Design review of a nanobody against a bacterial toxin

The target, a bacterial toxin or one domain of it: MKFDFNHEKNEKIFLERGITFCDVIEAIADKGILLNFDNPNKEKYPNQKILIVNVNDYAYCVPYVIQEGDTWFLKTIYPSRKFKKLIGGQPDEKI

The starting nanobody, numbered sequentially rather than by an antibody scheme: DVQLVESGGGLVQAGGSLRLSCAASGFTVNDYNMYWGRQAPGKGREWVSGIKPGSSYTAYASSVKGRFTISRDNAKNTLYLQMNNLKPEDTALYYCARQIRGVPFAAYWGQGTQVTVSS

Structure prediction before any mutation:
């Protein structure tokens, strides 16, 4: 399989959330995929799947779709408090 | 203690240039995602540019792309923002920020340096 993503979205996610699709890809190579399931909102996202990955000791949801040639096109990245419990850990430091 | 001290702001005419500096202490700049943000009067905070450890990736808001350049000097533990072809809409309080690991959407901020671009 191959990974792909929109580069403008990648840049926005880095500025807004401090993470990139390359961080996700590296985390998959290093730590694997924690969960991989169909988006439960089938009405709005009938062909979308969701990865759960551990990036820097936090859980992230990564919605994706499968394109031709077994290319996994990553749509976005957002943190998940729900799945953070599977990893544990505390912030590096407080504000 | 984490401290970020911005400097280099001032009054400049449209089309001009400024270089902002952010002197960091209490941590190594190259080990963290670092950002420049800005807040114009009466507007919300906007992220302008970011840089990953080792300068492996840089990012820019669409409004500044091609005009602003983020960089750092690891020997001086300092983050820079080179701002060229400045426009009146670039007028804002500019601040640098360091990502807080393990806490999404959280950062340490400096106090900021004012940039005013006259038409």
């Amino acid at each position: 399989m191959k990974f792909d993503f929109n580069h403008e979205k990648n840049e926005k996610i880095f500025l807004e959330r401090g993470i990139t699709f390359c961080d996700v890809i590296e985390a998959i190579a290093d730590k694997g995929i924690l969960l991989n399931f169909d988006n439960p909102n089938k009405e709005k996202y009938p062909n979308q799947k969701i990865l759960i990955v551990n990036v820097n000791d936090y859980a992230y949801c990564v919605p994706y779709v499968i394109q031709e040639g077994d290319t996994w096109f990553l749509k976005t990245i957002y943190p998940s408090r729900k799945f953070k419990k599977l990893i544990g850990g505390q912030p590096d430091e407080k504000i | 203690d984490v401290q970020l001290v911005e400097s280099g702001g001032g009054l400049v005419q449209a089309g001009g240039s400024l270089r902002l500096s952010c002197a960091a202490s209490g941590f190594t700049v190259n080990d963290y995602n670092m950002y420049w943000g800005r807040q114009a009067p009466g507007k919300g905070r906007e992220w302008v540019s970011g840089i990953k450890p080792g300068s492996s990736y840089t990012a820019y808001a669409s409004s500044v792309k091609g005009r602003f350049t983020i960089s750092r000097d690891n020997a001086k533990n300092t983050l820079y923002l080179q701002m060229n072809n400045l426009k009146p809409e670039d007028t804002a309080l500019y601040y640098c920020a360091r990502q807080i690991r393990g806490v999404p959407f959280a950062a340490y901020w400096g106090q900021g340096t004012q940039v005013t671009v006259s038409s």

Every structure and binding outcome here was predicted by computation, and none was measured.

Round 1 made G50L/Y57V in CDR2 and gave a large predicted loss against the starting design, the initial reference. The new leucine pressed against target F14, which glycine had only grazed, while valine gave up the tyrosine's packing against target F14 and T20. The binder shifted, and its N33 and Y35 lost their original hydrogen bonds to the target backbone, suggesting crowding at position 50.

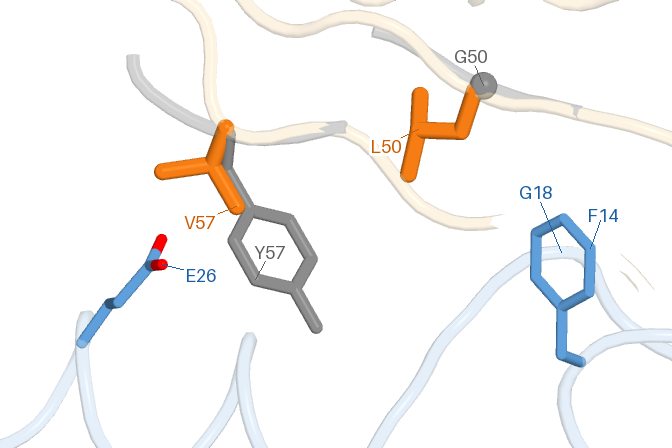
G50L/Y57V beside target F14, G18 and E26, with old side chains gray, new ones orange and target residues blue. Dashes in these pictures mark polar contacts in a single prediction; the description keeps to bonds found in a majority of the models.

In round 2, Q99Y/G102I in CDR3 left the prediction about level. Tyrosine hydrogen-bonded to the backbone of target R17 instead of G18, and isoleucine lay against target R17 and P79. Binder P104 came away from target Y58 and P79, so the gains and losses may have cancelled. Neither substitution was kept.

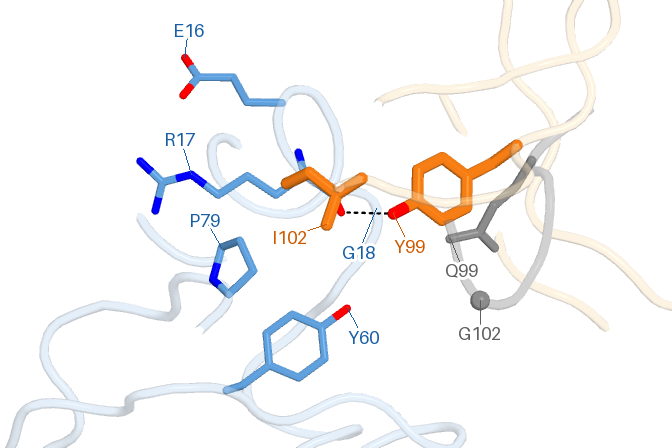
Q99Y/G102I near target R17, G18 and P79.

Round 3 tried Y32F/I100V, with no appreciable predicted change. Neither aromatic residue at binder position 32 steadily engaged the target, and shortening I100 removed only a glancing contact with target I95. The reference stood.

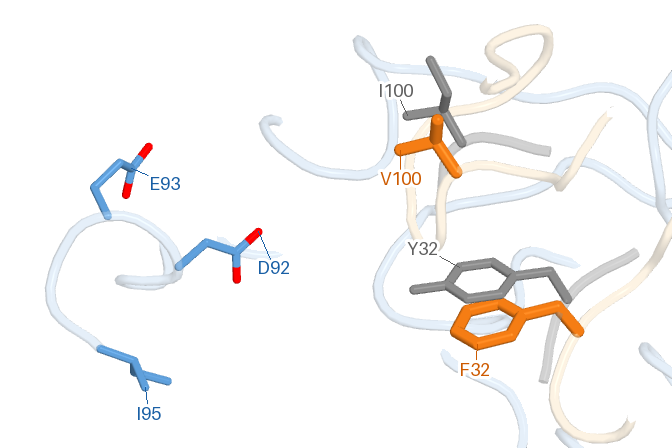
Y32F/I100V, shown with target D92, E93 and I95.

N33M/K52H/A59M/R98Y, in round 4, brought a large predicted loss. The variant could not be placed reliably, so its contacts were unknown. In the reference, binder N33 had bonded to the backbone of target G18, K52 had formed a salt bridge with target D23, and both had joined A59 around target F14. Disturbing that cluster was a plausible cause.

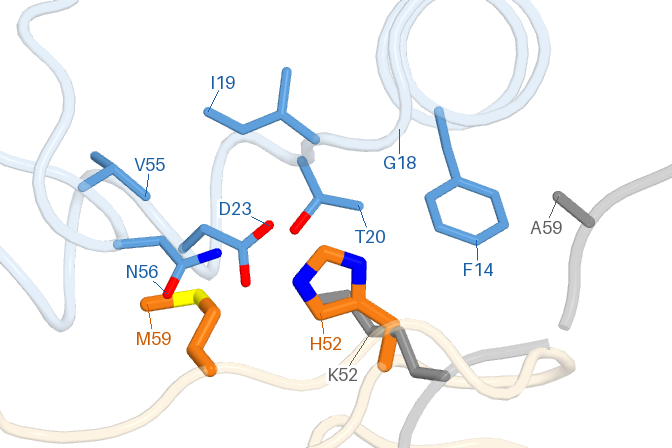
K52H and A59M with target F14, G18, T20 and D23.

Round 5 combined Y32L/N33D/Y35N/I100L, and the predicted loss was large. No dependable binding geometry emerged. Binder Y35 had covered target F14 and L15 and bonded to the F14 backbone, a reach asparagine would struggle to match. Aspartate at 33 also lacked the amide that could donate a hydrogen bond to target G18.

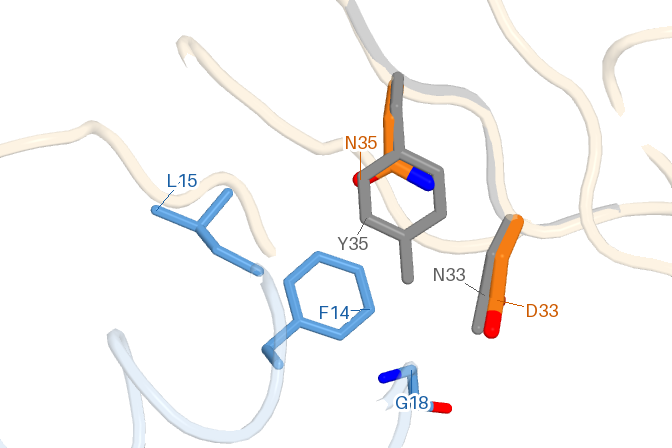
N33D and Y35N overlaid on the reference pose at target F14, L15 and G18.

With Y57L/I100N in round 6, predicted binding was essentially unchanged, and the reference stayed. Leucine preserved the packing against target F14, though not T20, and asparagine made no steady contact. Hydrogen bonds from binder N33 and Y60 disappeared without an evident net cost. Position 57 apparently did not require an aromatic ring.

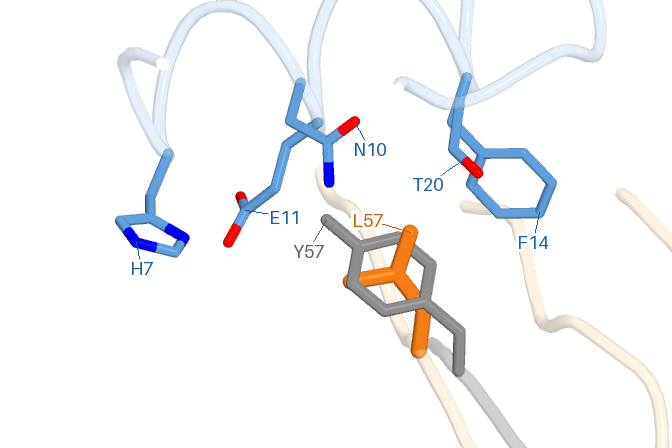
Y57L beside target N10, F14 and T20.

Round 7 introduced G102N/A106N and produced a predicted gain. Binder G102 had only brushed target Y58, whereas asparagine bonded to the backbone of target G18. N106 had no steady partner. Binder V103 settled against target Y58 and Y60 as P104 and F105 lost packing, and binder Y57 gained a hydrogen bond to target N10. Neither substitution could be credited alone, and both entered the reference.

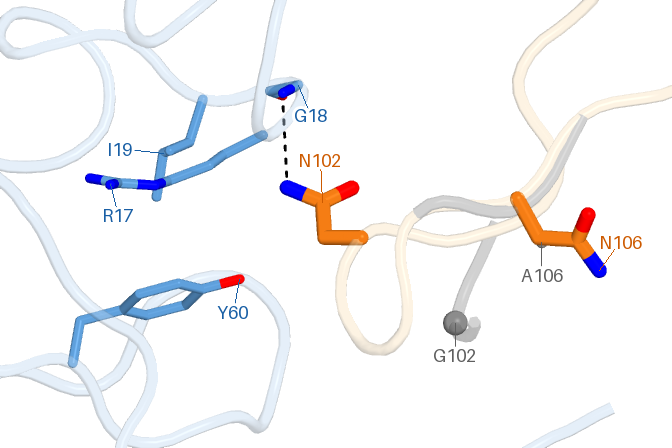
G102N/A106N with target R17, G18 and Y60.

For round 8, Y35D/V103T returned a large predicted loss. The complex was too uncertain to interpret. Aspartate replaced the ring that had covered target F14 and L15, and threonine put a hydroxyl where valine had met target Y58, Y60 and P79. Either could have made a hydrophobic contact too polar.

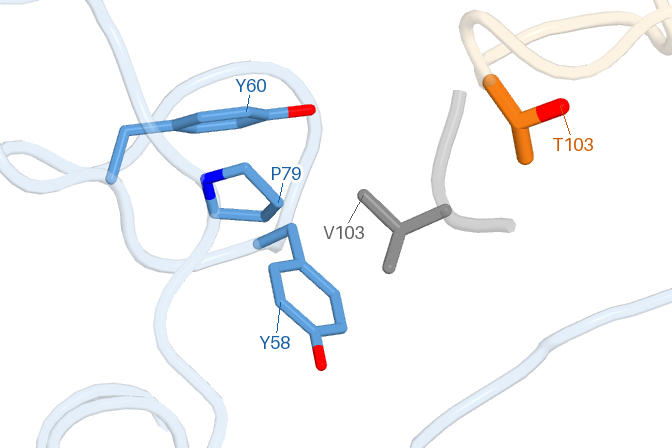
V103T overlaid on the reference pose at target Y58, Y60 and P79.

Round 9 tested N33L/N102M, at a large predicted loss. Leucine still lay against target F14 and G18, and methionine reached target D57, but neither side chain retained its asparagine's hydrogen bond to the target G18 backbone. Binder Y35 also lost its packing against target F14. Nonpolar contact seemed a poor replacement for those polar links.

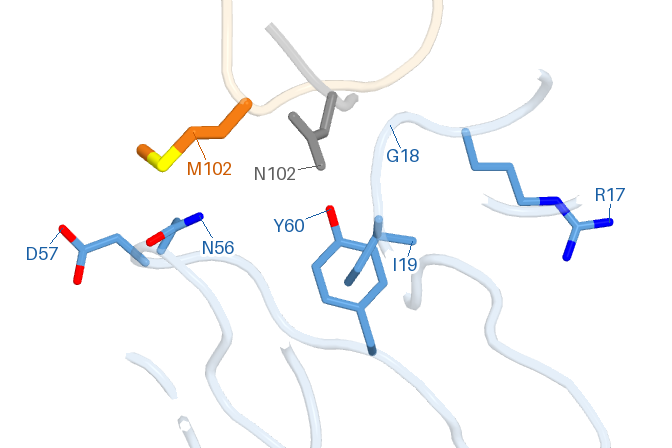
N102M among target G18, N56, D57 and Y60.

N102G/A107Y yielded a predicted gain in round 10 and became the reference. Glycine surrendered the bond to target G18, and tyrosine only skimmed target E16 and G18, so direct contacts explained little. Elsewhere, binder Q99 took over the G18 backbone bond, R98 formed a salt bridge with target E93, and V103 left target Y58, Y60 and P79. The benefit may have come from rearranging CDR3.

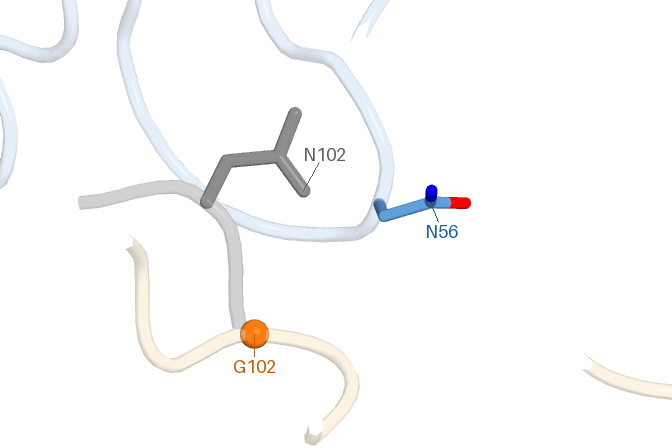
N102G beside target N56.

In round 11, I100L/P104V led to a predicted loss. Leucine kept the contact with target E93 and added I95, valine matched proline's contacts with target Y58 and P79, and binder R101 gained hydrogen bonds. However, binder Q99 let go of target G18. That, or the loss of proline's rigidity, may have outweighed the additions.

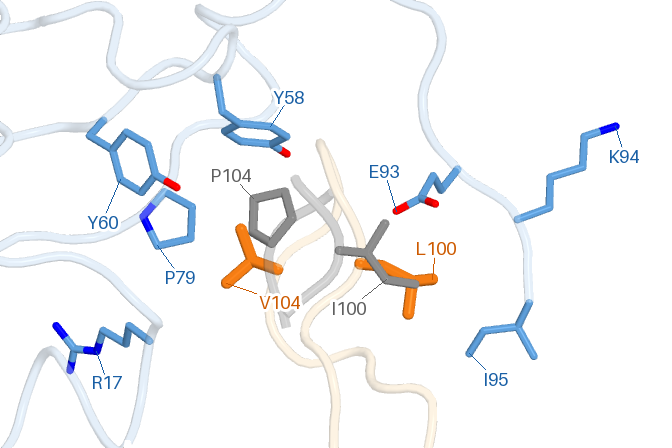
I100L/P104V with target Y58, P79, E93 and I95.

Round 12 made A59V/G102A, and a large predicted loss followed. Valine touched target E11, F14 and L15 just as alanine had, but the backbone of neighbouring binder Y60 lost its bond to target E11. Alanine at 102 met target P91 and D92, while binder R101 lost a backbone bond to target E93. Extra bulk at either site may have displaced the chain, though the contacts did not readily explain so large an effect.

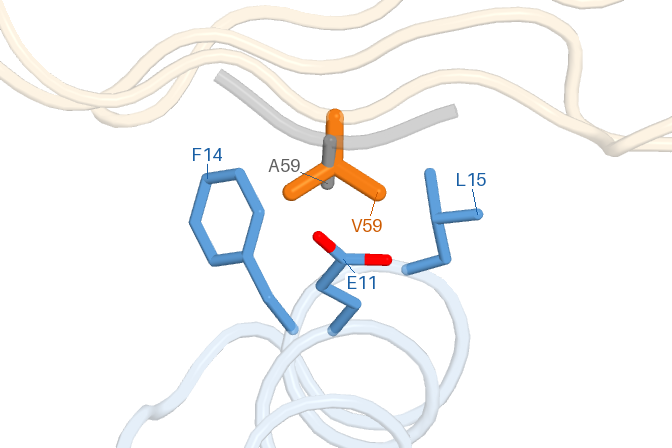
A59V against target E11, F14 and L15.

The round 13 pair, G50S/G102K, incurred a large predicted loss. Lysine formed a salt bridge with target D57, but binder Q99 lost its bond to target G18. Serine pressed against target F14, while binder Y35 switched its hydrogen bond from target F14 to G18 and left L15. As in round 1, a side chain at 50 appeared to unseat Y35.

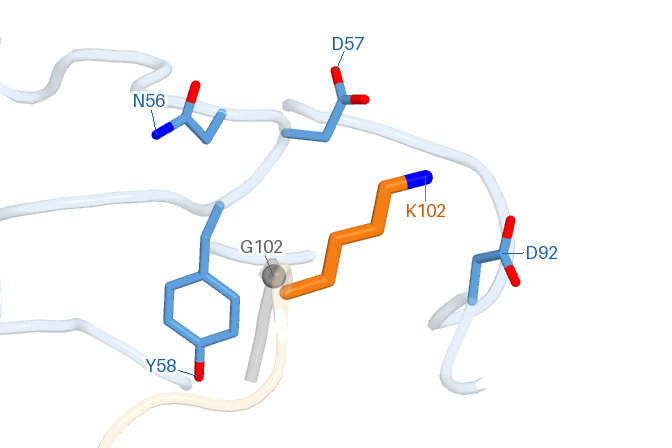
G102K near target N56, D57, Y58 and D92.

Round 14 applied N33D/Y35N and registered a large predicted loss. The variant found no trustworthy placement. Without the other substitutions of round 5, this pair was enough to do the damage, probably by removing the packing around target F14 and L15 and the bonds to the nearby backbone.

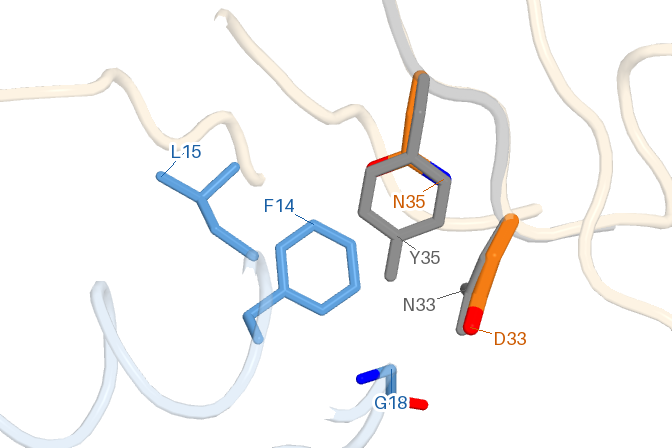
N33D/Y35N overlaid on the reference pose at target F14, L15 and G18.

P53S/G102N/V103P/F105G, in round 15, delivered a predicted gain and was carried forward whole. This time N102 bonded to the backbone of target D57, rested against target P91 and D92, and paired its own backbone with those of target D92 and E93. Binder P103 made only light contacts, S53 had no steady partner, and G105 gave up the packing against target R17 and P79. Proline and glycine may have reshaped the loop to present the asparagine.

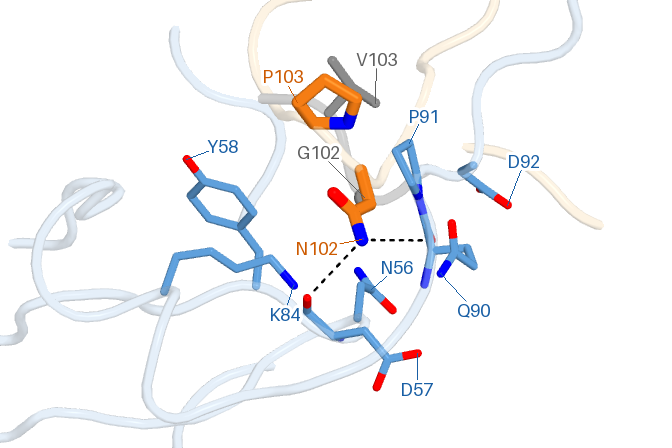
G102N and V103P with target D57, Y58, P91 and D92.

Round 16 paired G50L/N102V, for a large predicted loss. No reliable pose was obtained. Valine could not supply the asparagine side chain's bond to target D57, and leucine again added bulk beside target F14, so either could have been responsible.

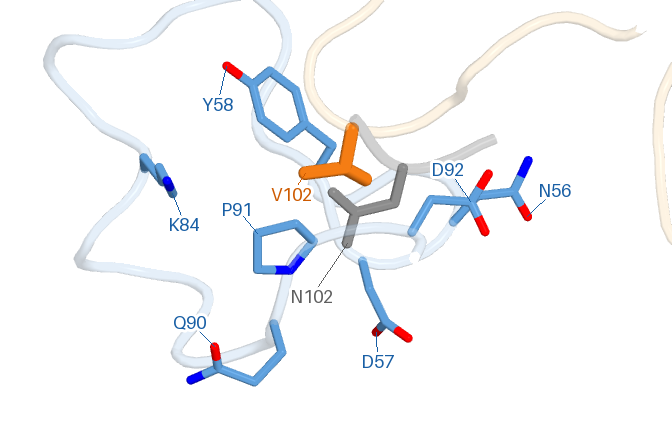
N102V with target D57, P91 and D92.

In round 17, N30G/D31S/T58R/N102G resulted in a predicted loss. Binder positions 30 and 31 had no steady contact before or after, and 58 stayed at the fringe of target E11. Glycine at 102 lost the bonds to target D57, D92 and E93, and binder Q99 lost its bond to target G18. N102G was therefore the likeliest cause, although it was not tested alone.

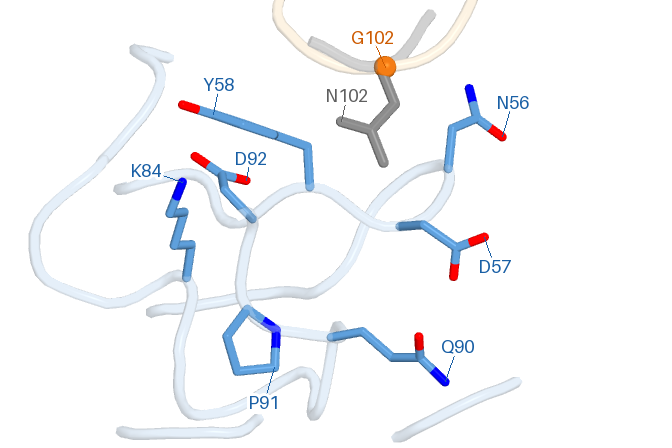
N102G with target D57, Y58, P91 and D92.

The best design was that of round 15, a large predicted gain over the start, carrying P53S/G102N/V103P/F105G/A106N/A107Y: DVQLVESGGGLVQAGGSLRLSCAASGFTVNDYNMYWGRQAPGKGREWVSGIKSGSSYTAYASSVKGRFTISRDNAKNTLYLQMNNLKPEDTALYYCARQIRNPPGNYYWGQGTQVTVSS

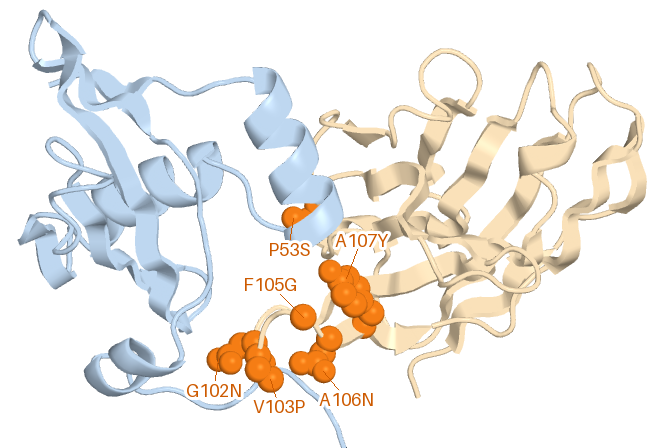
The final complex, with the target pale blue, the binder pale orange and side chains that differ from the start as orange spheres.

The predictions favored preserving the binder surface around target F14 and L15: an amide at N33, aromatic rings at Y35 and W47, glycine at 50 and a small residue at A59, with tyrosine or leucine tolerated at 57. Binder K52 and K65 supplied positive charges opposite target D23 and E11. Every variant that enlarged 50 or 59, or replaced N33 or Y35, suffered a large predicted loss, so those substitutions looked best avoided, although none was made singly.

In CDR3, the predictions favored a hydrogen bond to the target G18 backbone, finally supplied by Q99, and proline at 104 against target Y58, Y60 and P79. Position 102 depended on its neighbours: glycine featured in one predicted gain, but alongside P103 and G105 the preference appeared to be asparagine, linking target D57 to D92 and E93. No variant with a hydrophobic residue or lysine there improved on its reference, and added packing did not pay when hydrogen bonds to the target backbone were lost without replacement.